Student: The binder covers a largely helical surface, with neighboring loops and strands, on large ribosomal subunit protein uL6 from Nitrososphaerota.

The target sequence is: MSELRAETTAKPKYAEEVVQIPEGVTVEVVDEVTIRVKGPLGELVKSFANAGIRISKTENGLLVRVYGRGKRVDAMIGTFKAVFRNMVLGVTKGFTYKLKVVQTHFPMNLKVQGNRLVIENFIGERYPRVVEILPGVKVTVKGEDVIVTGIDREAVGLVAGRIEQATKIRNKDLRKFLDGIYVYYKGVGIEK

The starting minibinder, 64 residues long, is: PSEEFSEFLDREFRNIILYAEDPGDIFLRVEQLADLFEDDDDKFDFLFEKFMKSFVDYFGGEDY

In silico complex, binder last:
């Protein structure tokens, strides 16, 4: 007598989508929540733990399943697609963010020291503001420009966003202080 | 949802995204925030719509 598999009468709600794997990259599903994407510029590994996402590789691409309800499911699928697309673009072309140093009365001194960007004399402050540079991210100061590059868009974006946030004026608001370091360019490709 | 709630979410997502230790921490913190509104379907759904837009704004994915 063959053993009958127990059937569940309750089915968890989910949505799923097949995401195409572009030519020029290799994708490995390391486990059901983690993917590795390899390309000419290197590789990236990203985990989607804590998002209710399950990933498997099929002959048609990546099957992405998200358990849950409402707009959460759509948002998590959309977020996965954005991250995956950025992984592909990162390992093939890389990313460049550019920030403009805006200063009026107090010239800022910007120094890259190891894994830190040190911002001195921001609006005359004696204590420097410091931003950590994440692994794989390169920060270059060229005159009034700060160039942030790397293959991991999330890391590049985090470093750029933290630089911008580090020069936010809070205690002297509503004076005509325009000083700060502002993102003005986000693009694909590593610029020299 | 109100404009005040939308502005609240913008501030919360900025803090979550910019100061998370890693990408997995972002998802965890968003879920923790969403738990506060699990009894309000309109706010719950709006929160995730805002999260997706905020994530794309910071990290791209809609640059066609």
């Amino acid at each position: 007598m063959s053993e009958l598999r127990a059937e569940t009468t309750a089915k968890p709600k989910y949505a799923e989508e097949v995401v195409q794997i572009p030519e020029g990259v290799t994708v490995e599903v390391v486990d059901e929540v983690t993917i590795r994407v390899k390309g000419p510029l290197g590789e990236l590994v990203k985990s989607f733990a804590n998002a209710g996402i399950r990933i498997s590789k099929t002959e048609n691409g990546l099957l992405v399943r998200v358990y849950g309800r409402g707009k959460r499911v759509d948002a998590m699928i959309g977020t996965f697609k954005a991250v995956f697309r950025n992984m592909v673009l990162g390992v093939t072309k890389g990313f460049t963010y550019k920030l403009k140093v805006v200063q009026t009365h107090f010239p800022m001194n910007l120094k890259v020291q190891g894994n830190r960007l040190v911002i001195e004399n921001f609006i005359g402050e004696r204590y420097p503001r410091v931003v950590e540079i994440l692994p794989g991210v390169k920060v270059t100061v060229k005159g009034e420009d700060v160039i942030v590059t790397g293959i991991d868009r999330e890391a590049v974006g985090l470093v750029a966003g933290r630089i911008e946030q580090a020069t936010k004026i809070r205690n002297k608001d509503l004076r005509k202080f325009l000083d700060g370091i502002y993102v003005y360019y986000k693009g694909v490709g590593i610029e020299k | 949802p109100s404009e005040e709630f939308s502005e609240f979410l913008d501030r919360e997502f900025r803090n979550i995204i910019l100061y998370a230790e890693d990408p997995g921490d972002i998802f965890l913190r968003v879920e923790q925030l969403a738990d506060l509104f699990e009894d309000d379907d309109d706010k719950f759904d709006f929160l995730f719509e805002k999260f997706m837009k905020s994530f794309v704004d910071y990290f791209g994915g809609e640059d066609y």

Tutor: Every structure and outcome here is computed rather than measured, with effects judged at the predicted interface. Substitutions are always in the binder, and each design is compared with the baseline, the best design so far.

Student: Take p.Pro23Asn with p.Leu28Thr, in helix 2: good idea or bad idea for binding?

Tutor: Bad idea; predicted binding drops sharply. Pro23 only grazes target Lys46 and Glu154, while Leu28 rests against target Asn50. The variant cannot be placed reliably, so its contacts offer no explanation.

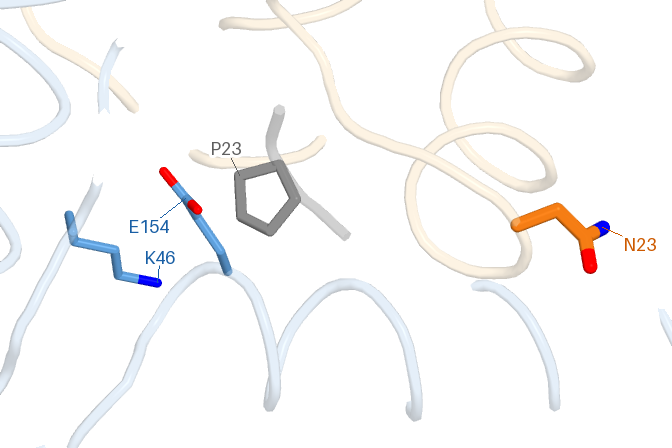
The p.Pro23Asn variant overlaid on the baseline pose, with the old side chain gray, the new one orange, and target Lys46 and Glu154 blue. Here and below, any dashes link polar atoms that lie close in one sampled model; only those that persist from model to model count as bonds in the text.

Student: Are p.Glu49Ala and p.Phe55Ile, in helix 3, expected to increase affinity?

Tutor: No; a decrease is expected. Glu49 forms a salt bridge with target Lys71, and Phe55 covers target Thr79 and Val83. The new pose is uncertain, but losing either the charge or the ring could matter.

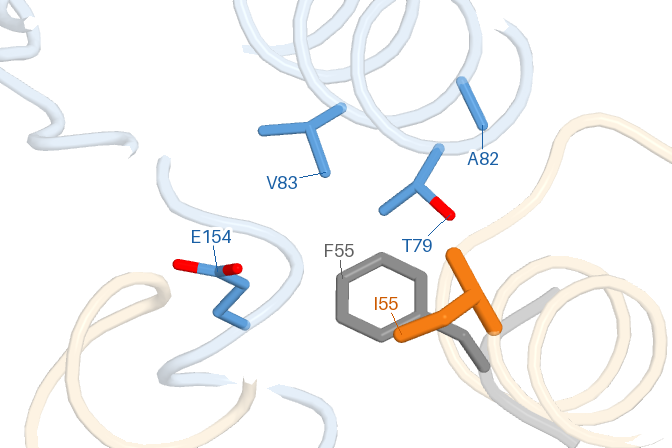
Binder p.Phe55Ile beside target Thr79, Ala82, Val83 and Glu154.

Student: What happens to affinity when p.Pro23Leu is introduced alone?

Tutor: Predicted affinity rises greatly, making this the baseline. Where proline made only glancing contact, leucine nestles against target Phe48 and Val83. It probably suits that hydrophobic patch, and binder Leu18 also gains contact with target Leu158.

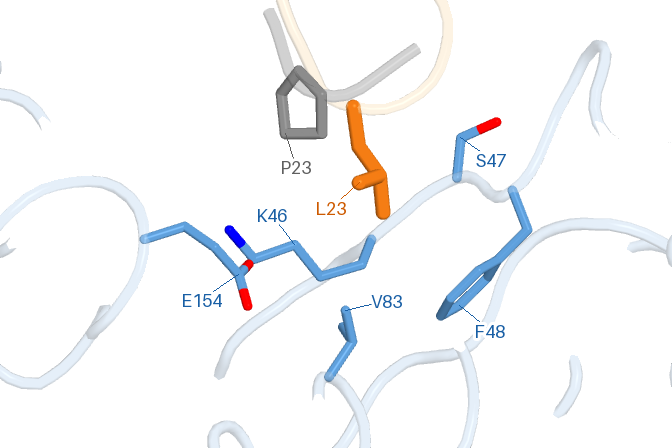
Binder p.Pro23Leu beside target Lys46, Phe48, Val83 and Glu154.

Student: And p.Phe51Thr with p.Asp63His: good idea or bad?

Tutor: Bad idea; modelled binding drops steeply. Phe51, in helix 3, brushes target Met76 and Thr79, and Asp63, in the tail, pairs with target Arg85. No dependable pose emerges. The salt bridge may matter, or the ring may support the binder's own fold.

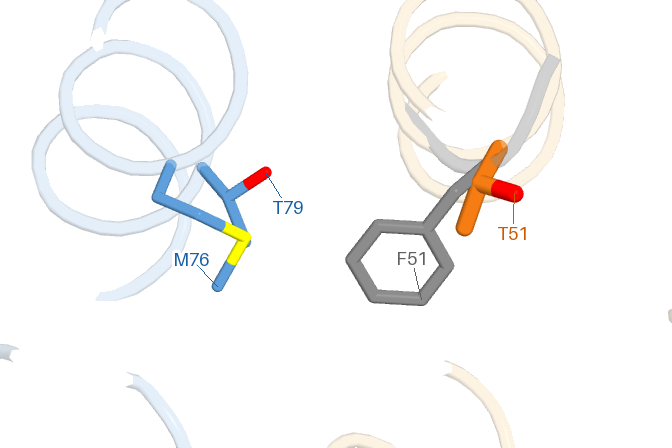
Binder p.Phe51Thr beside target Met76 and Thr79.

Student: Is p.Phe48Ser with p.Phe59His, both in helix 3, expected to increase affinity?

Tutor: No; a large decrease is expected. Binder Phe48 lies against target Lys71, Arg72, Ala75 and Met76, whereas serine reaches only Arg72. His59 keeps the backbone hydrogen bonds but loses target Gly157 and Leu158. Reduced nonpolar contact at either site could be responsible.

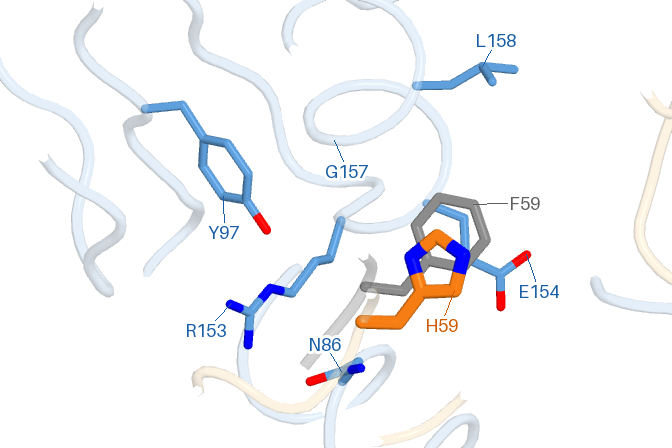
Binder p.Phe59His beside target Asn86, Arg153, Glu154, Gly157 and Leu158.

Student: What happens when p.Ala20Lys and p.Asp45Glu are introduced?

Tutor: Computed affinity falls sharply. Loop residue Ala20 skims target Arg162; lysine finds no lasting partner and may be repelled. In helix 3, Glu45 still touches target Lys71 but loses aspartate's hydrogen bond to its backbone, perhaps because it is too long.

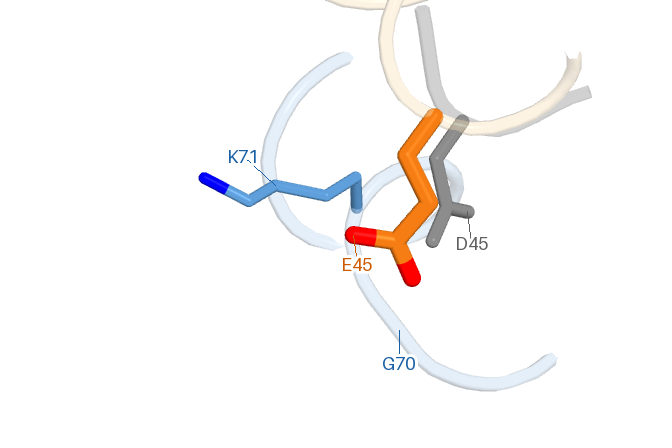
Binder p.Asp45Glu beside target Gly70 and Lys71.

Student: How about p.Glu49Trp with p.Phe55Ala: good idea or bad?

Tutor: Bad idea; predicted binding drops a long way. Tryptophan cannot form the salt bridge to target Lys71, and alanine lacks the ring that covers target Thr79 and Val83. These are only plausible causes, since the variant's placement is unclear.

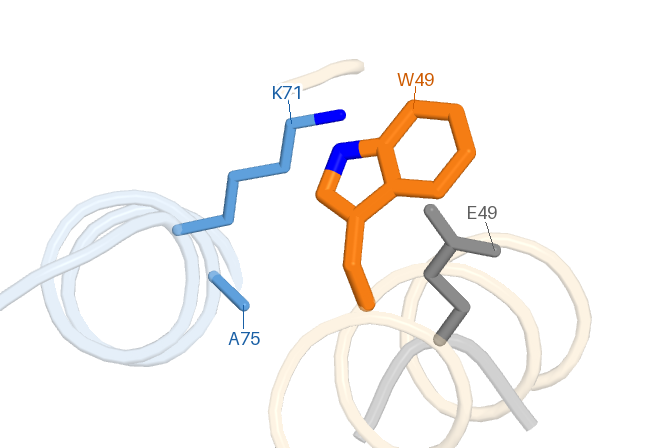
Binder p.Glu49Trp beside target Lys71 and Ala75.

Student: Is p.Phe48Gln alone expected to increase affinity?

Tutor: No; a decrease is expected. Glutamine keeps contact with target Lys71 and Arg72 but gives up Ala75 and Met76, suggesting that this nonpolar pair prefers a hydrophobic partner. Binder Asp63 also loses its salt bridge to target Arg85.

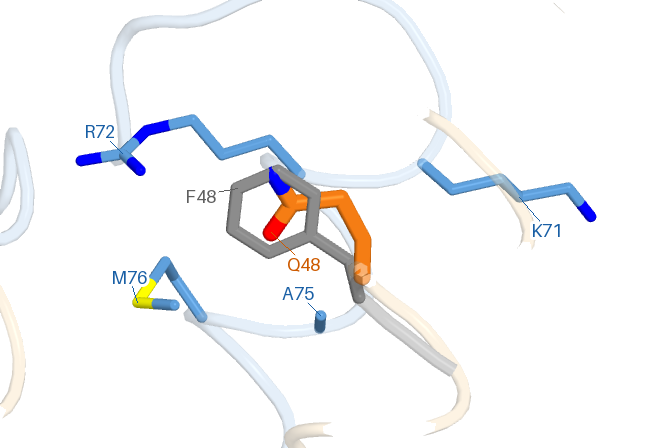
Binder p.Phe48Gln beside target Lys71, Arg72, Ala75 and Met76.

Student: What happens to affinity with p.Phe59Tyr and p.Asp63Asn?

Tutor: It is predicted to fall steeply. Tyr59 leans on target Arg153 instead of Gly157 and Leu158, and loses a backbone hydrogen bond to target Asn86. Neutral Asn63 lets go of target Arg85. The added hydroxyl may fit poorly, but its effect cannot be separated from the lost charge.

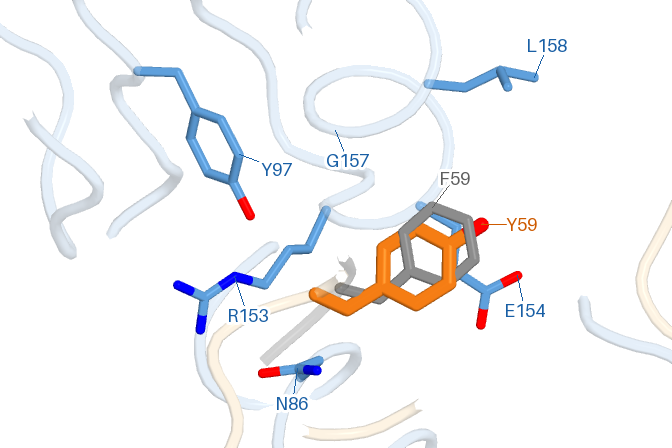
Binder p.Phe59Tyr beside target Asn86, Arg153, Glu154, Gly157 and Leu158.

Student: Consider p.Asp35Glu with p.Phe44Tyr: good idea or bad?

Tutor: Good idea; predicted affinity rises, and both join the baseline. Position 35, in helix 2, has no persistent target contact either way. Position 44, in helix 3, meets target Arg72 with either ring. The contacts don't explain the gain.

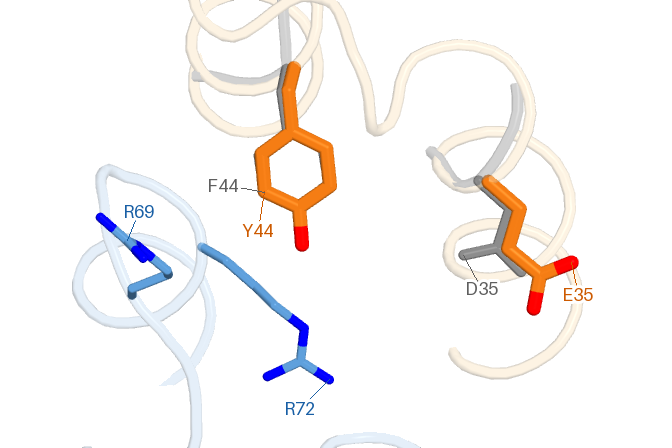
Binder p.Phe44Tyr and p.Asp35Glu with target Arg69 and Arg72.

Student: Are p.Met52His and p.Tyr58Phe, in helix 3, expected to increase affinity?

Tutor: Yes, an increase is expected, and both carry forward. His52 keeps methionine's contacts with target Ala75 and Gly78, and hydrogen-bonds to Thr79 where methionine simply touched it. Phe58 trades a backbone hydrogen bond to target Tyr97 for packing against target Gly157. Either change could help, as could a new hydrogen bond between binder Arg14 and target Gln165.

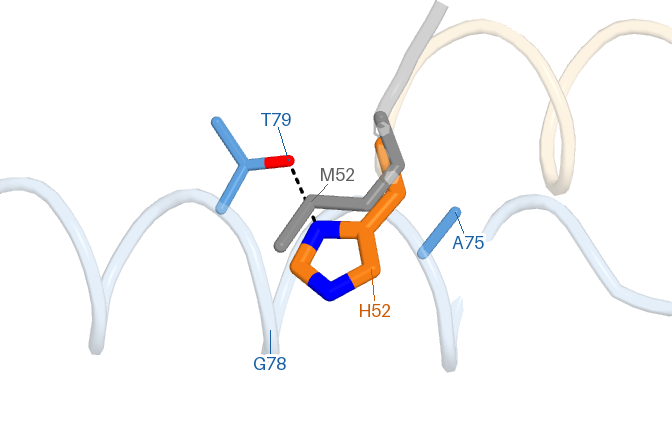
Binder p.Met52His beside target Ala75, Gly78 and Thr79.

Student: What happens when p.Leu28Gln, p.Phe48Glu and p.Val56Met come together?

Tutor: Modelled affinity falls greatly. Gln28 retains target Asn50, and Met56, in helix 3, meets target Ala82 more fully than valine does. Glu48 touches target Lys71 and Arg72 but loses Met76. That echoes the other polar replacements at position 48, though this design cannot isolate the cause.

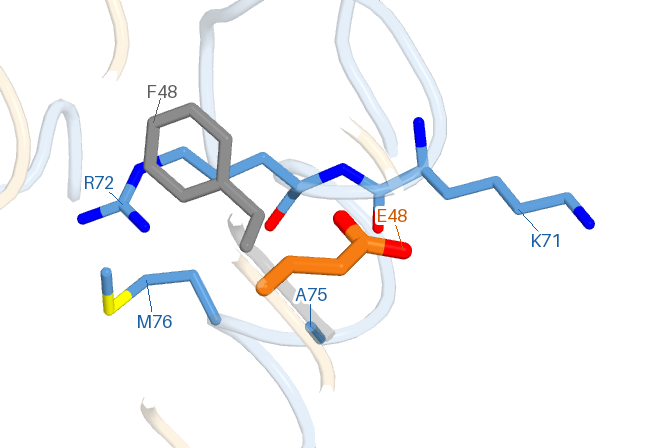
Binder p.Phe48Glu beside target Lys71, Arg72, Ala75 and Met76.

Student: Then p.Phe58Asp with p.Tyr64Trp: good idea or bad?

Tutor: Bad idea; computed binding drops. Asp58 leaves target Gly157, though it regains the backbone bond to target Tyr97. At the binder's tip, Tyr64 lies along target Lys81 and Arg85, while tryptophan settles nowhere on the target. Either loss of aromatic packing might be costly.

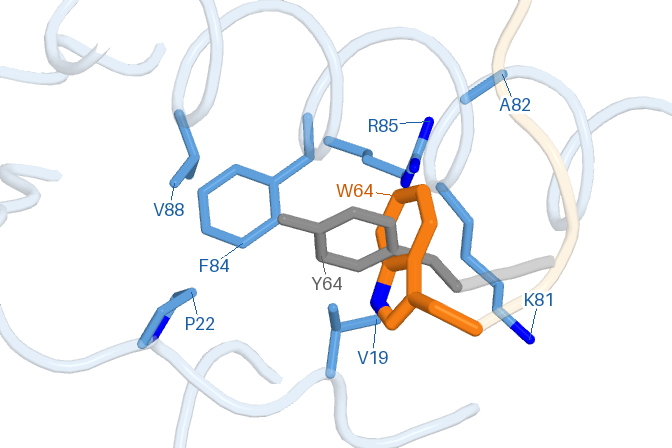
Binder p.Tyr64Trp with target Lys81, Ala82, Phe84 and Arg85.

Student: Is p.Glu31Asp, in helix 2, expected to increase affinity?

Tutor: No; essentially no change is expected, so the baseline stays. Both acids form a salt bridge with target Arg72, suggesting that either length serves. Nearby contacts shift, with both gains and losses.

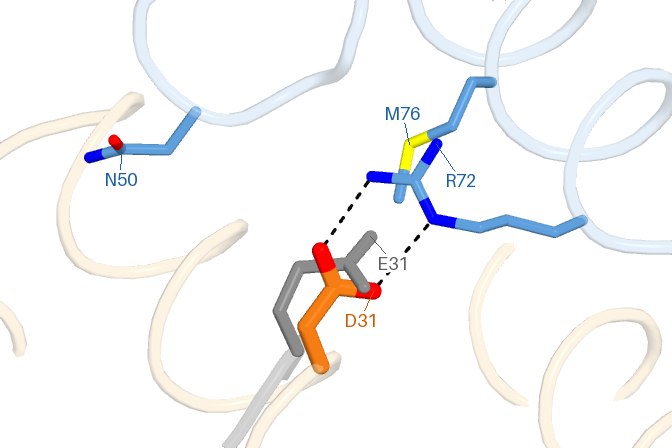
Binder p.Glu31Asp beside target Asn50, Arg72 and Met76.

Student: What happens when p.Glu31Asp is introduced with p.Ile17Phe and p.Glu21Ser?

Tutor: Predicted affinity rises, and all three enter the baseline. Asp31 keeps the bridge to target Arg72. Position 17, in helix 1, still only grazes target Leu158, and loop position 21 has no stable target partner before or after. Elsewhere, binder Phe48 gains target Lys71 and Ala75, but it also does so with p.Glu31Asp alone. The contacts leave the improvement unexplained.

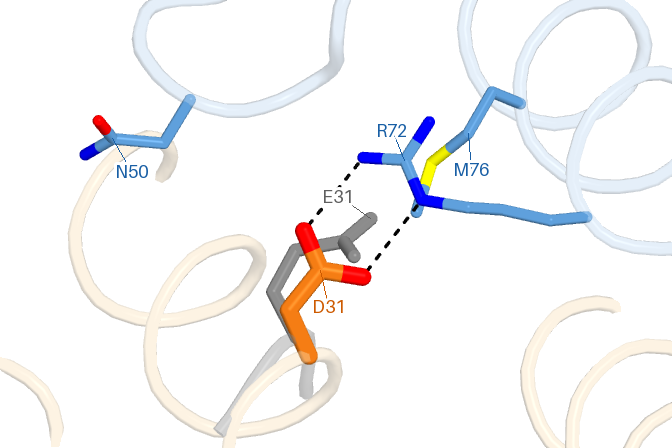
Binder p.Glu31Asp in the triple variant, beside target Asn50, Arg72 and Met76.

Student: Which design is best overall?

Tutor: That one, which is predicted to bind far better than the start. It carries p.Ile17Phe, p.Glu21Ser, p.Pro23Leu, p.Glu31Asp, p.Asp35Glu, p.Phe44Tyr, p.Met52His and p.Tyr58Phe.

Its sequence is: PSEEFSEFLDREFRNIFLYASDLGDIFLRVDQLAELFEDDDDKYDFLFEKFHKSFVDFFGGEDY

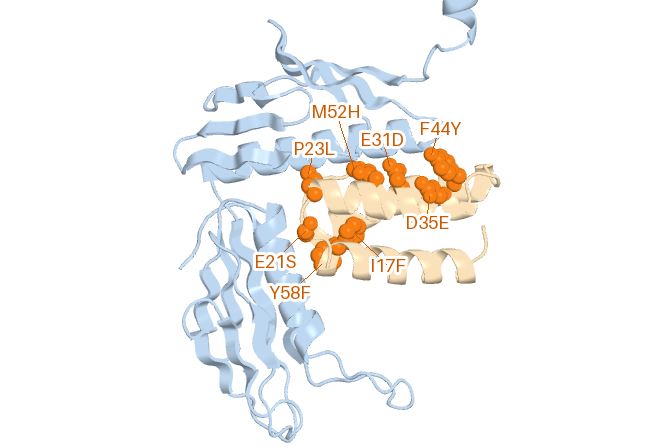
The final complex, with the target pale blue, the binder pale orange, and side chains that differ from the start as orange spheres.

Student: So what does this target want from a binder?

Tutor: The predictions favor hydrophobic packing bordered by acidic residues. The clearest evidence, from single substitutions, supports leucine at binder position 23, facing target Phe48, and phenylalanine at binder position 48, over target Ala75 and Met76.

Combined substitutions suggest, less firmly, keeping binder Phe51 near target Met76, Phe55 over target Thr79 and Val83, and Phe58 and Phe59 beside target Leu158. Binder His52 offers a hydrogen bond to target Thr79. Along the basic edge, the models pair binder acids at 31, 41 and 49 with target Arg72, Arg69 and Lys71 respectively, while binder Asp45 bonds to that lysine's backbone.

The predictions argue against polar replacements at binder position 48 and, more tentatively, against removing the rings at 51, 55 and 58, making 59 more polar, or lengthening 45.